A nanobody against a MarR-type helix-turn-helix protein

A phenylalanine sits on one of the target's helices, a flat, oily ring on a surface rich in charge. The site around it includes leucines, an acidic loop, and strands bearing arginines and a tryptophan. The target is an HTH MarR-type domain-containing protein from Actinomycetes, and the binder is a nanobody.

The target sequence is: MSHPRKNLDTLIHSPVRFSLMAALQNLEDVDFRFLAELLEVSDSTLSQSLTALSDAGLITIRKEPAGRRVRTWVGLTTEGKDAFARHLATLRAILDAGQETTPSAEPPERTTP

The starting nanobody is: DVQLVESGGGLVQPGGSLRLSCAASGFTINDYITGWFRQAPGKEREFIGAIARLSDFAFYAISEKGRFTISRDNSKNTLYLQMNSLRPEDTAVYYCAKPERGRKVGRDDFVYWGQGTLVTVSS

Here is the predicted structure of the unmutated complex.
């Protein structure tokens, strides 16, 4: 039996990139400045993380004119939403694998995936 | 005819709890990201947190981690801020706010504001 950790998405499985994907999963378009503040990362760290995710097709980066300035918006692609959902399912499978040697001791129907 | 009306402010002792309400009219609150801000005397307005449109996902400024909870009641078209373990530095006027459009999230896009409700934390 192959251990489920082998299915982890190594691009998503980092503190900053995981946190970034989690925030975007629940939002549509997030301003770059606001996203940097939410994640408490420097502009350069955020830009590097966004580039990695964009190169993999998981996010879009769009620049829009806003009068005299340009604003940068970040959102998930359909593939990004799907990849994040699969990553979460893999994390759950890892937790379940850690429980395989322990009999279920509680009402099982509330805890069954 | 978009209106946001905050209520529930008042005097509370340190360590106490308070729940603020933001009654919305002229729009459906579930269709917009909506959030809470505060302004302490002599300070700039500060983002507290927001709740996403069409979901129960809420997110917070890191400084308020674990003490504040944002929720929404769609049947009452109302946003809530539950504040626990209050401290004197939480004394401020609290505002709810929404952007012009519900699909974009940026701090500078919150353009509709309530009049605010005063929270005073003092012994």
């Amino acid at each position: 039996m192959s251990h489920p950790r082998k299915n982890l998405d190594t691009l998503i499985h980092s503190p900053v990139r995981f946190s970034l994907m989690a925030a975007l999963q629940n939002l549509e378009d997030v301003d770059f400045r606001f996203l940097a503040e939410l994640l408490e990362v420097s502009d350069s760290t955020l830009s590097q993380s966004l580039t990695a995710l964009s190169d993999a097709g998981l996010i879009t980066i769009r620049k829009e004119p806003a009068g005299r300035r340009v604003r940068t918006w970040v959102g998930l692609t359909t593939e990004g939403k799907d990849a994040f959902a699969r990553h979460l399912a893999t994390l759950r499978a890892i937790l379940d694998a850690g429980q395989e040697t322990t009999p279920s001791a509680e009402p099982p129907e509330r805890t069954t995936p | 005819d978009v209106q946001l009306v905050e209520s529930g402010g008042g005097l509370v002792q340190p360590g106490g709890s308070l729940r603020l309400s933001c009654a919305a009219s002229g729009f459906t609150i579930n269709d917009y990201i909506t959030g809470w801000f505060r302004q302490a005397p002599g300070k700039e307005r500060e983002f507290i947190g927001a709740i996403a449109r069409l979901s129960d996902f809420a997110f917070y400024a890191i400084s308020e981690k674990g003490r504040f909870t944002i929720s929404r009641d769609n049947s009452k078209n109302t946003l809530y801020l539950q504040m626990n373990s209050l401290r004197p530095e939480d004394t401020a006027v609290y505002y709810c706010a929404k952007p012009e459009r519900g699909r974009k999230v940026g701090r500078d896009d919150f353009v509709y504001w309530g009049q605010g409700t005063l929270v005073t934390v003092s012994s």

Every structure and verdict here is computed by a predictive model, with nothing measured at the bench. Numbering runs sequentially along each chain and follows no antibody scheme.

At the start, the target's ring, Phe34, lies against binder residues Phe47 in the framework, Phe59 in CDR2, and Val105 and Arg107 in CDR3. The CDR3 backbone also hydrogen-bonds to the target backbone at Asp29 and Asp31. Each variant is made from, and compared with, the best design so far, which we call the working design.

What happens when CDR2 receives a larger ring, through Phe59Trp? The variant is predicted to bind far worse and is set aside. The binder's Phe59 rests against target Leu27, Phe34 and Leu38, whereas with tryptophan the model cannot place the nanobody reliably. The indole may be too bulky for this hydrophobic patch, though there is no dependable structure to confirm it.

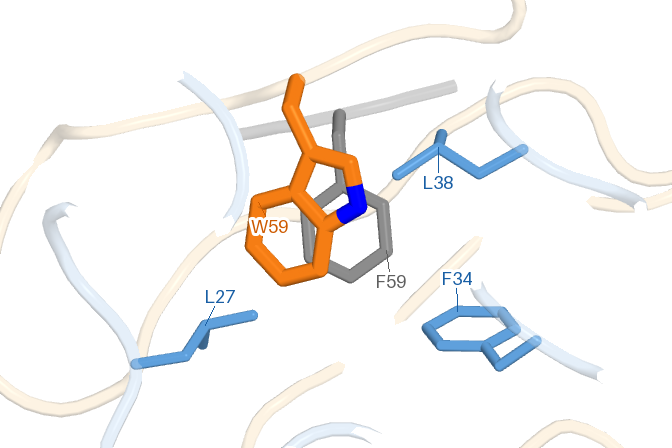
Phe59Trp beside target Leu27, Phe34 and Leu38, with the old side chain gray, the new one orange and target residues blue. Throughout, dashed lines are the polar contacts of just the one model drawn; the discussion ignores those that don't recur across predictions.

How do Phe57Asn, Lys104Arg and Arg107Met fare together? They make a poorer predicted binder, so we keep the start. There, binder Phe57 lies against target Asn26, Lys104 meets target Glu64 and Trp73, and Arg107 meets target Phe34 and Glu37. Methionine cannot replace arginine's salt bridge, but the variant's placement is uncertain and no single mutation can be blamed.

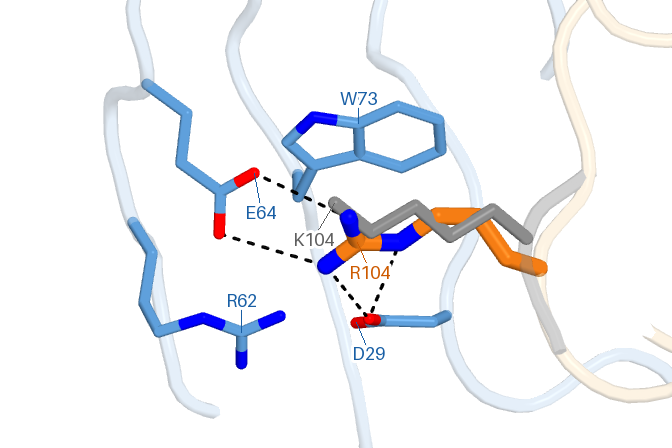
Lys104Arg with target Asp29, Arg62, Glu64 and Trp73.

What does one extra methylene do in CDR3, as in Asp108Glu? The calculation favors it, and this becomes the working design. The aspartate has no lasting contact, while the glutamate forms salt bridges with target Arg69 and Arg71 and leans on the latter. Its longer reach seems to outweigh an approach to the target's like-charged Asp31. Binder Phe57 also gains contact with target Leu27.

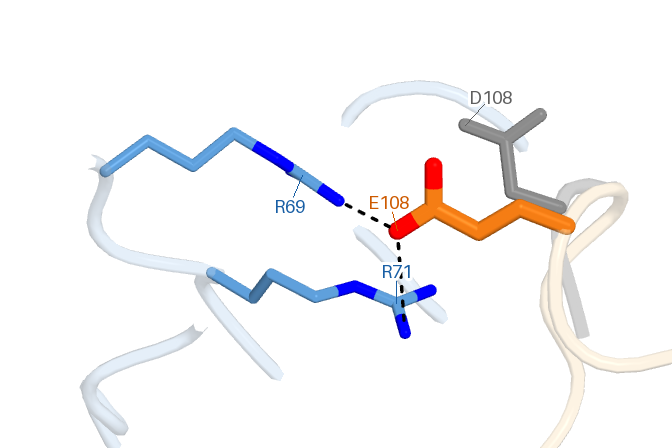
Asp108Glu with target Arg69 and Arg71.

What would you expect from a mutation in each CDR, namely Ile33Val, Ala58Thr and Gly102Lys? This variant is predicted to bind better, and all three are carried forward. None of the old residues holds the target steadily. Now Val33 grazes target Leu27, Lys102 grazes target Glu28, and Thr58 still has no regular partner. Elsewhere, binder Phe110 settles against target Phe34, Val105 loses contact with target Leu27, and Arg101 nears target Arg71. Added positive charge may suit the acidic loop, but these mixed changes neither explain the gain clearly nor single out a mutation.

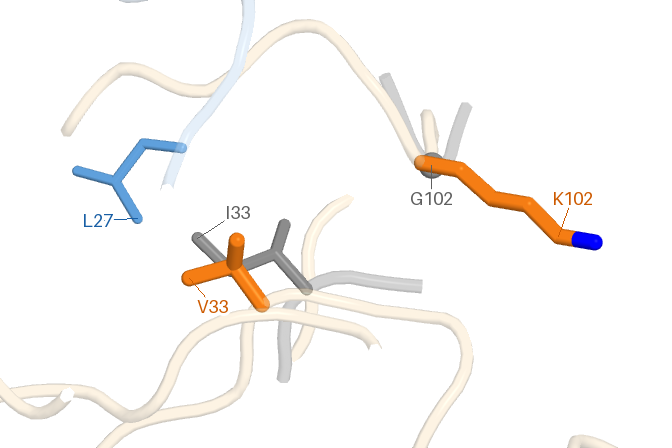
Ile33Val and Gly102Lys with target Leu27.

What follows if Arg101Gly removes a CDR3 side chain altogether? Predicted binding is about the same, and the working design keeps its arginine. That residue pairs with target Glu64 but also sits near the target's positive Arg71. Glycine gives up both the attraction and the repulsion, which may roughly cancel. Binder Phe110 also leaves target Phe34, while the binder's acids at 108 and 109 no longer crowd target Asp31.

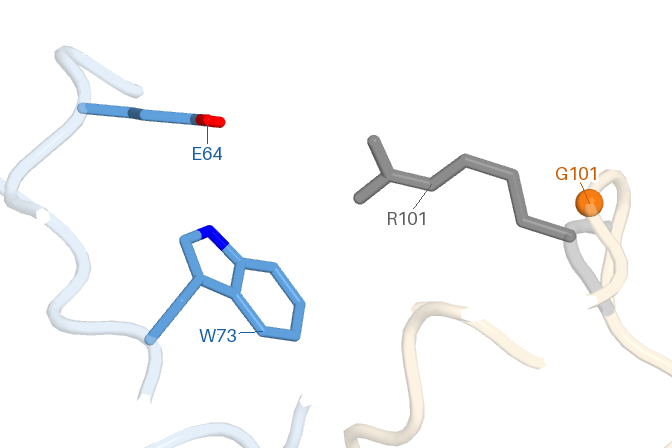
Arg101Gly with target Glu64 and Trp73.

And if a CDR3 glycine acquires a side chain, with Gly106Asn? The calculation strongly disfavors it, so glycine stays. Gly106 only brushes target Asp31, Phe34, Arg71 and Trp73. Asparagine presses against Asp31 and Trp73, but binder Glu108 loses its salt bridge to target Arg69 and its packing against Arg71. A side chain here probably keeps the loop from seating closely.

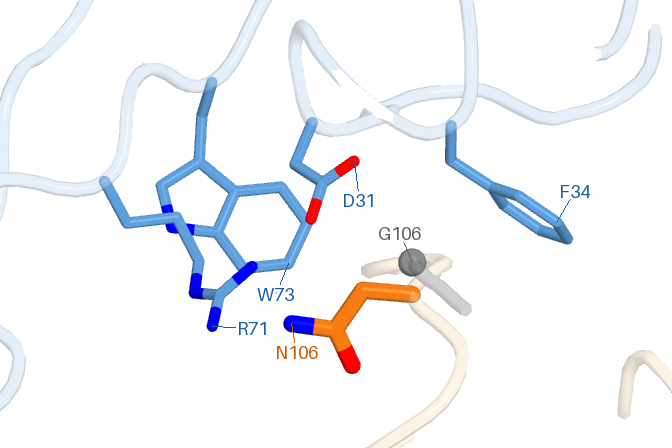
Gly106Asn amid target Asp31, Phe34, Arg71 and Trp73.

Does Ser55Thr, in CDR2, move the prediction? Hardly at all, and it is not kept. Serine skims target Asn26, and threonine makes a hydrogen bond to it. Such a bond may simply replace one with water, bringing little net benefit.

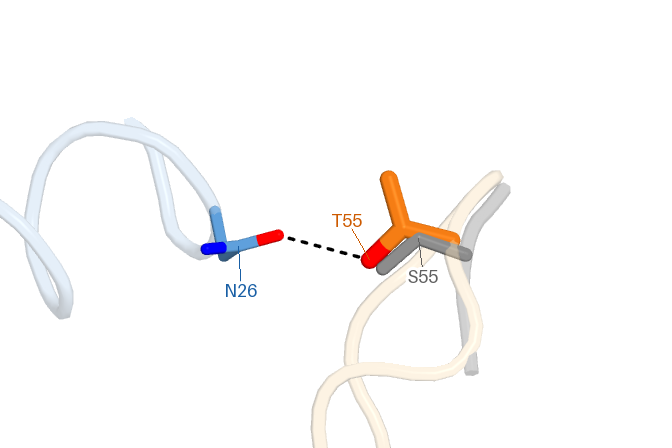
Ser55Thr beside target Asn26.

What about exchanging a proline near the beginning of CDR3, with Pro99Leu? The result is a better predicted binder and our new working design. Neither residue makes a lasting contact with the target, so the effect appears indirect. Binder Lys104 switches its salt bridge from target Glu64 to Asp29, Val105 regains target Leu27, and the binder's Glu108 and Asp109 are no longer close to target Asp31. Proline restricts the backbone, and replacing it plausibly lets the loop settle more comfortably.

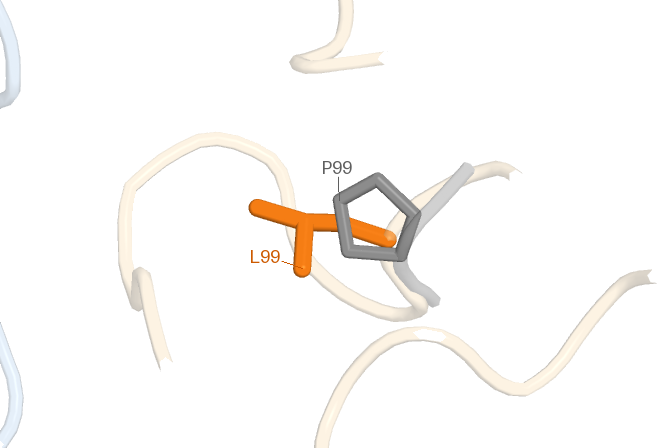
Pro99Leu, with no target residue near enough to be drawn.

Where do Phe57Tyr, Leu99Val and Lys104Leu take us? Together they are predicted to bind worse, and none is retained. Tyrosine keeps the phenylalanine's contacts with target Asn26 and Leu27, and position 99 still has no regular partner. Leu104 lies against target Asp29 and Trp73 but cannot form lysine's salt bridge, while binder Val105 slips off target Leu27 and Val30. The lost charge is a reasonable suspect, although this variant cannot separate it from the other changes.

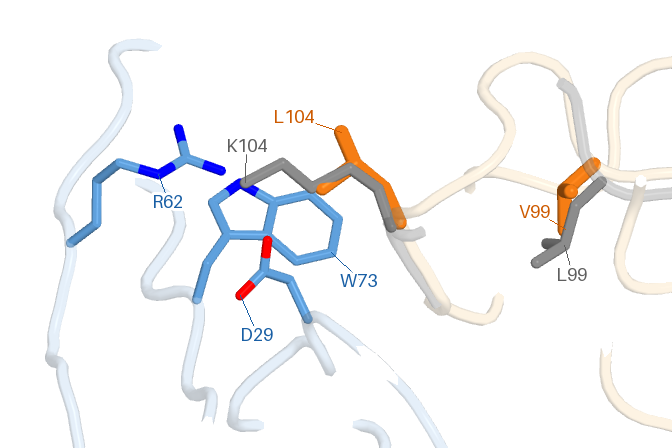
Lys104Leu and Leu99Val with target Asp29, Arg62 and Trp73.

How does the design respond when Asp109Leu swaps an acid for a hydrocarbon? It becomes a far poorer predicted binder, so the aspartate remains. Binder Asp109 forms a salt bridge with target Arg71, and with leucine no trustworthy arrangement of the complex emerges. The likely reason is that this basic part of the target needs a negative partner.

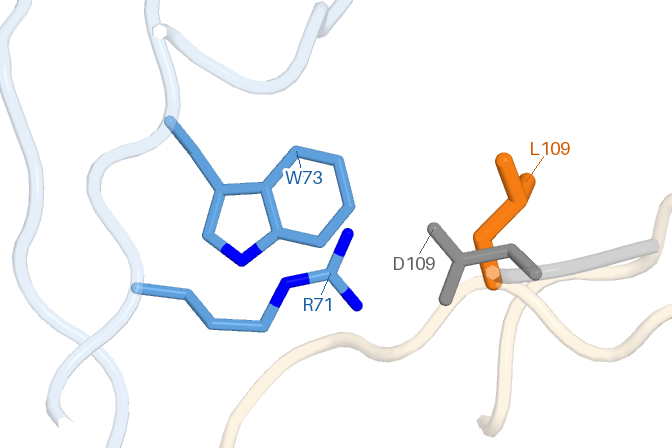
Asp109Leu, overlaid on the earlier design's pose, with target Arg71 and Trp73.

What comes of trading one positive residue for another, in Arg103Lys? The calculation finds little to choose between them, and the working design stands. Lysine loses arginine's salt bridge with target Glu28, yet still lies along that residue and keeps the backbone hydrogen bond to target Asp29. Packing and backbone pairing may matter more here than the ion pair.

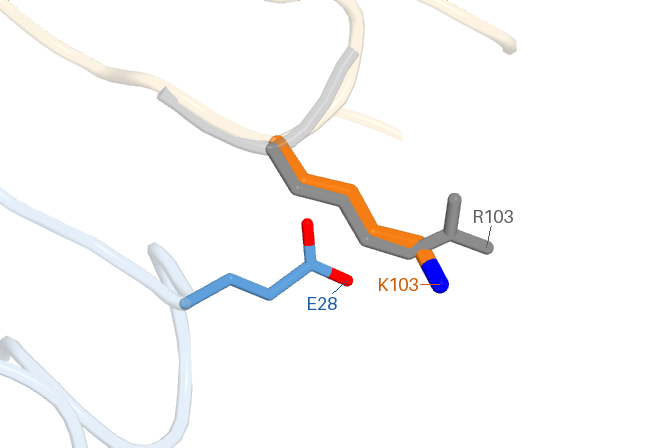
Arg103Lys beside target Glu28.

How does a hydrophobic side chain do at binder position 106, with Gly106Ile? It is predicted to bind far worse and is dropped. Where glycine makes only glancing contact, isoleucine pushes against target Asp31 and Trp73, and the nanobody shifts. Binder Phe57 reaches target Ala22, but Glu108 and Asp109 lose their salt bridges to the target's arginines. Since polar and nonpolar replacements both fare badly, the problem is probably room, or a backbone shape that glycine adopts most easily.

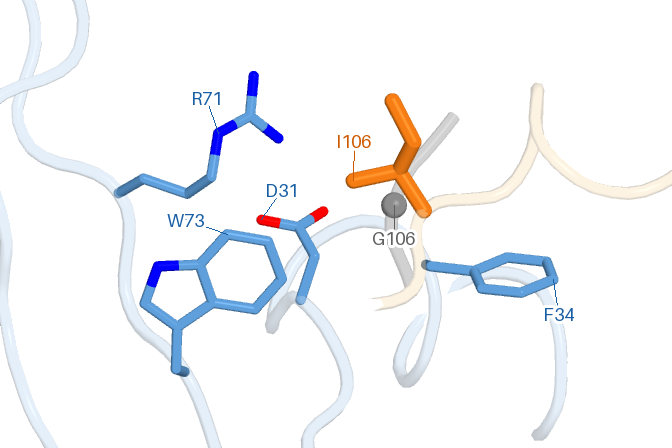
Gly106Ile amid target Asp31, Phe34, Arg71 and Trp73.

What do you make of Arg107His? It is heavily disfavored by the calculation, and arginine stays. Both side chains lie against target Phe34, but arginine's salt bridge to target Glu37 becomes a hydrogen bond. Histidine is shorter and mostly uncharged at neutral pH, which suggests that this position needs a full positive charge with enough reach.

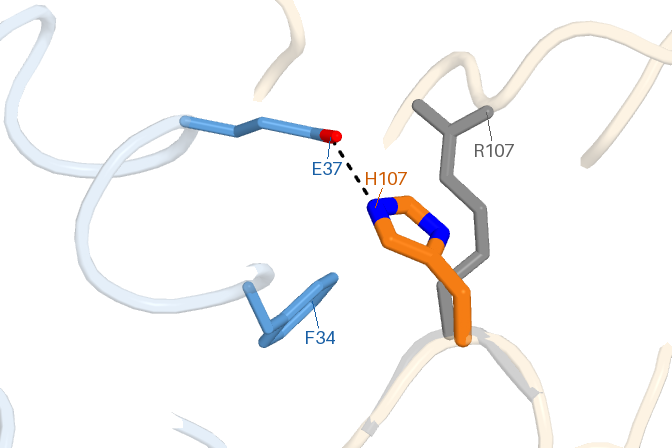
Arg107His with target Phe34 and Glu37.

What does an aromatic ring bring to CDR3 in Lys104Phe? It gives a poorer predicted binder, so we keep lysine. Phenylalanine rests on target Asp29 and Trp73, much as leucine does, and likewise forfeits the salt bridge to Asp29. This time the mutation stands alone, strengthening the inference that lysine's charge is useful despite the nearby target Arg62.

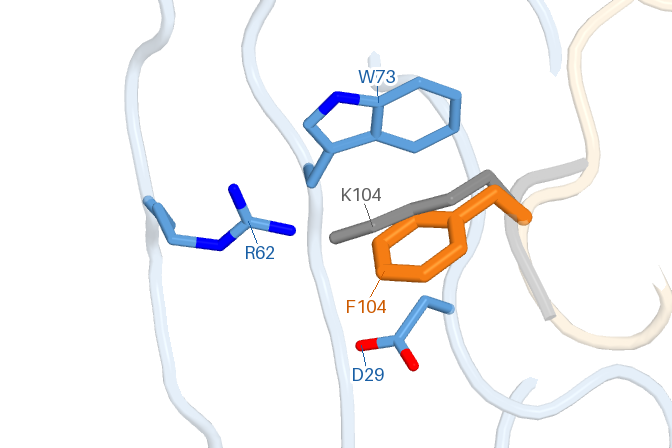
Lys104Phe with target Asp29, Arg62 and Trp73.

What if Arg103Ser, Val105Pro and Glu108Asp arrive together? Predicted binding is far worse, and the working design is unchanged. Ser103 still touches target Glu28, and Pro105 keeps valine's hydrophobic contacts, but neither retains its backbone hydrogen bond to target Asp29. Proline, remember, has no amide hydrogen to donate. Asp108 no longer engages target Arg69 and Arg71. New packing by binder Phe47, Ala52 and Phe57 apparently fails to compensate, though we cannot divide the loss among the mutations.

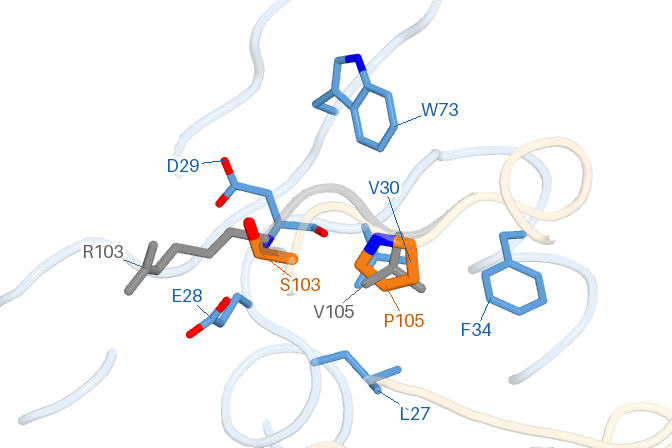
Val105Pro and Arg103Ser with target Leu27, Glu28, Asp29, Val30, Phe34 and Trp73.

How does Ser55Thr behave now that the binder carries Leu99? Again the prediction is essentially level, and serine stays. A light touch on target Asn26 once more becomes a hydrogen bond, so in both backgrounds an added contact brings no clear computed advantage.

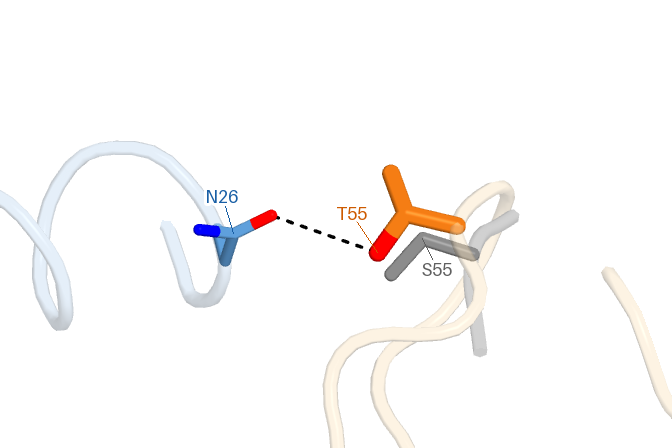
Ser55Thr with target Asn26.

What happens when Phe59Ser puts a small polar residue in place of a ring? The variant is predicted to bind about equally well and is not adopted. Phenylalanine's packing against target Leu27, Phe34 and Leu38 dwindles to a faint touch on Leu38. Meanwhile binder Phe47, Ala52 and Phe57 gain contacts with target Leu38, Asn26 and Ala22, respectively, which may make up the difference. Set beside the tryptophan result, this suggests that the position tolerates losing bulk more readily than gaining it.

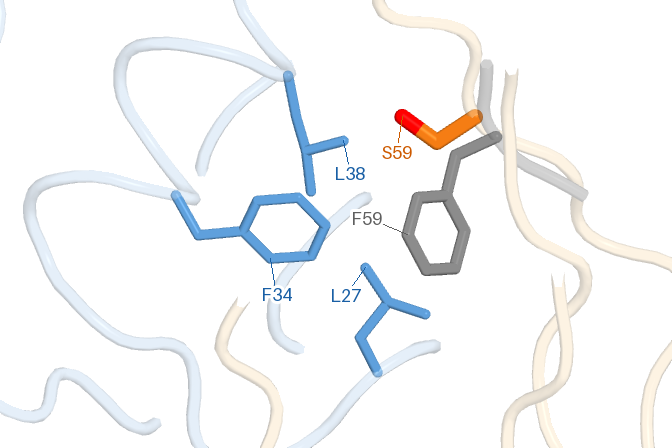
Phe59Ser beside target Leu27, Phe34 and Leu38.

The best design overall therefore carries Ile33Val, Ala58Thr, Pro99Leu, Gly102Lys and Asp108Glu. It is predicted to bind far better than the start, and its interface is modelled with confidence.

Its sequence is: DVQLVESGGGLVQPGGSLRLSCAASGFTINDYVTGWFRQAPGKEREFIGAIARLSDFTFYAISEKGRFTISRDNSKNTLYLQMNSLRPEDTAVYYCAKLERKRKVGREDFVYWGQGTLVTVSS

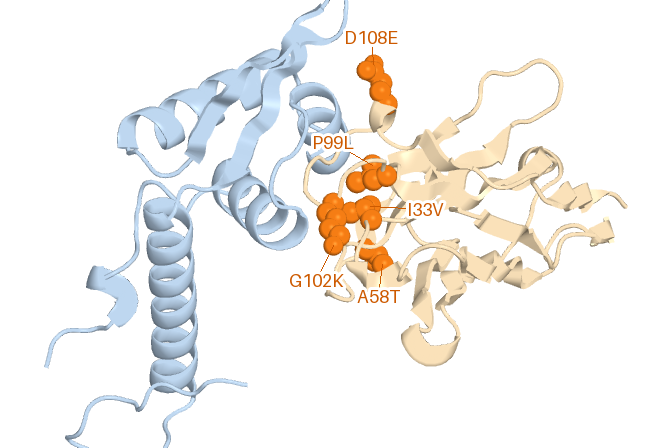
The whole final complex, with the target pale blue, the binder pale orange and the side chains that differ from the start as orange spheres.

So what does this target want from a binder? The predictions favor a CDR3 whose charges match the surface beneath it. That means glutamate at binder position 108 to reach target Arg69 and Arg71, aspartate at 109 for target Arg71, arginine at 107 to cross target Phe34 and pair with Glu37, and lysine at 104 beside target Asp29 and Trp73. They also favor glycine at 106 and leucine over proline at 99, probably for the loop shape these allow. Binder positions 103 and 105 pair with the backbone of the target's acidic loop, with either arginine or lysine serving at 103, and valine at 105 covering target Leu27, Val30 and Phe34.

Around that core, binder Phe47, Phe57 and Phe59 cover the target's helical residues, although serine does about as well at 59. The binder's Arg53 and Lys65 pair with target Glu28 and Glu40, contacts that no variant tests, while the mutations at binder positions 55 and 101 make little difference. The predictions argue against tryptophan at 59, a side chain at 106, and neutral replacements at 104, 107 or 109, and they suggest caution with anything that disturbs the backbone pairing of CDR3.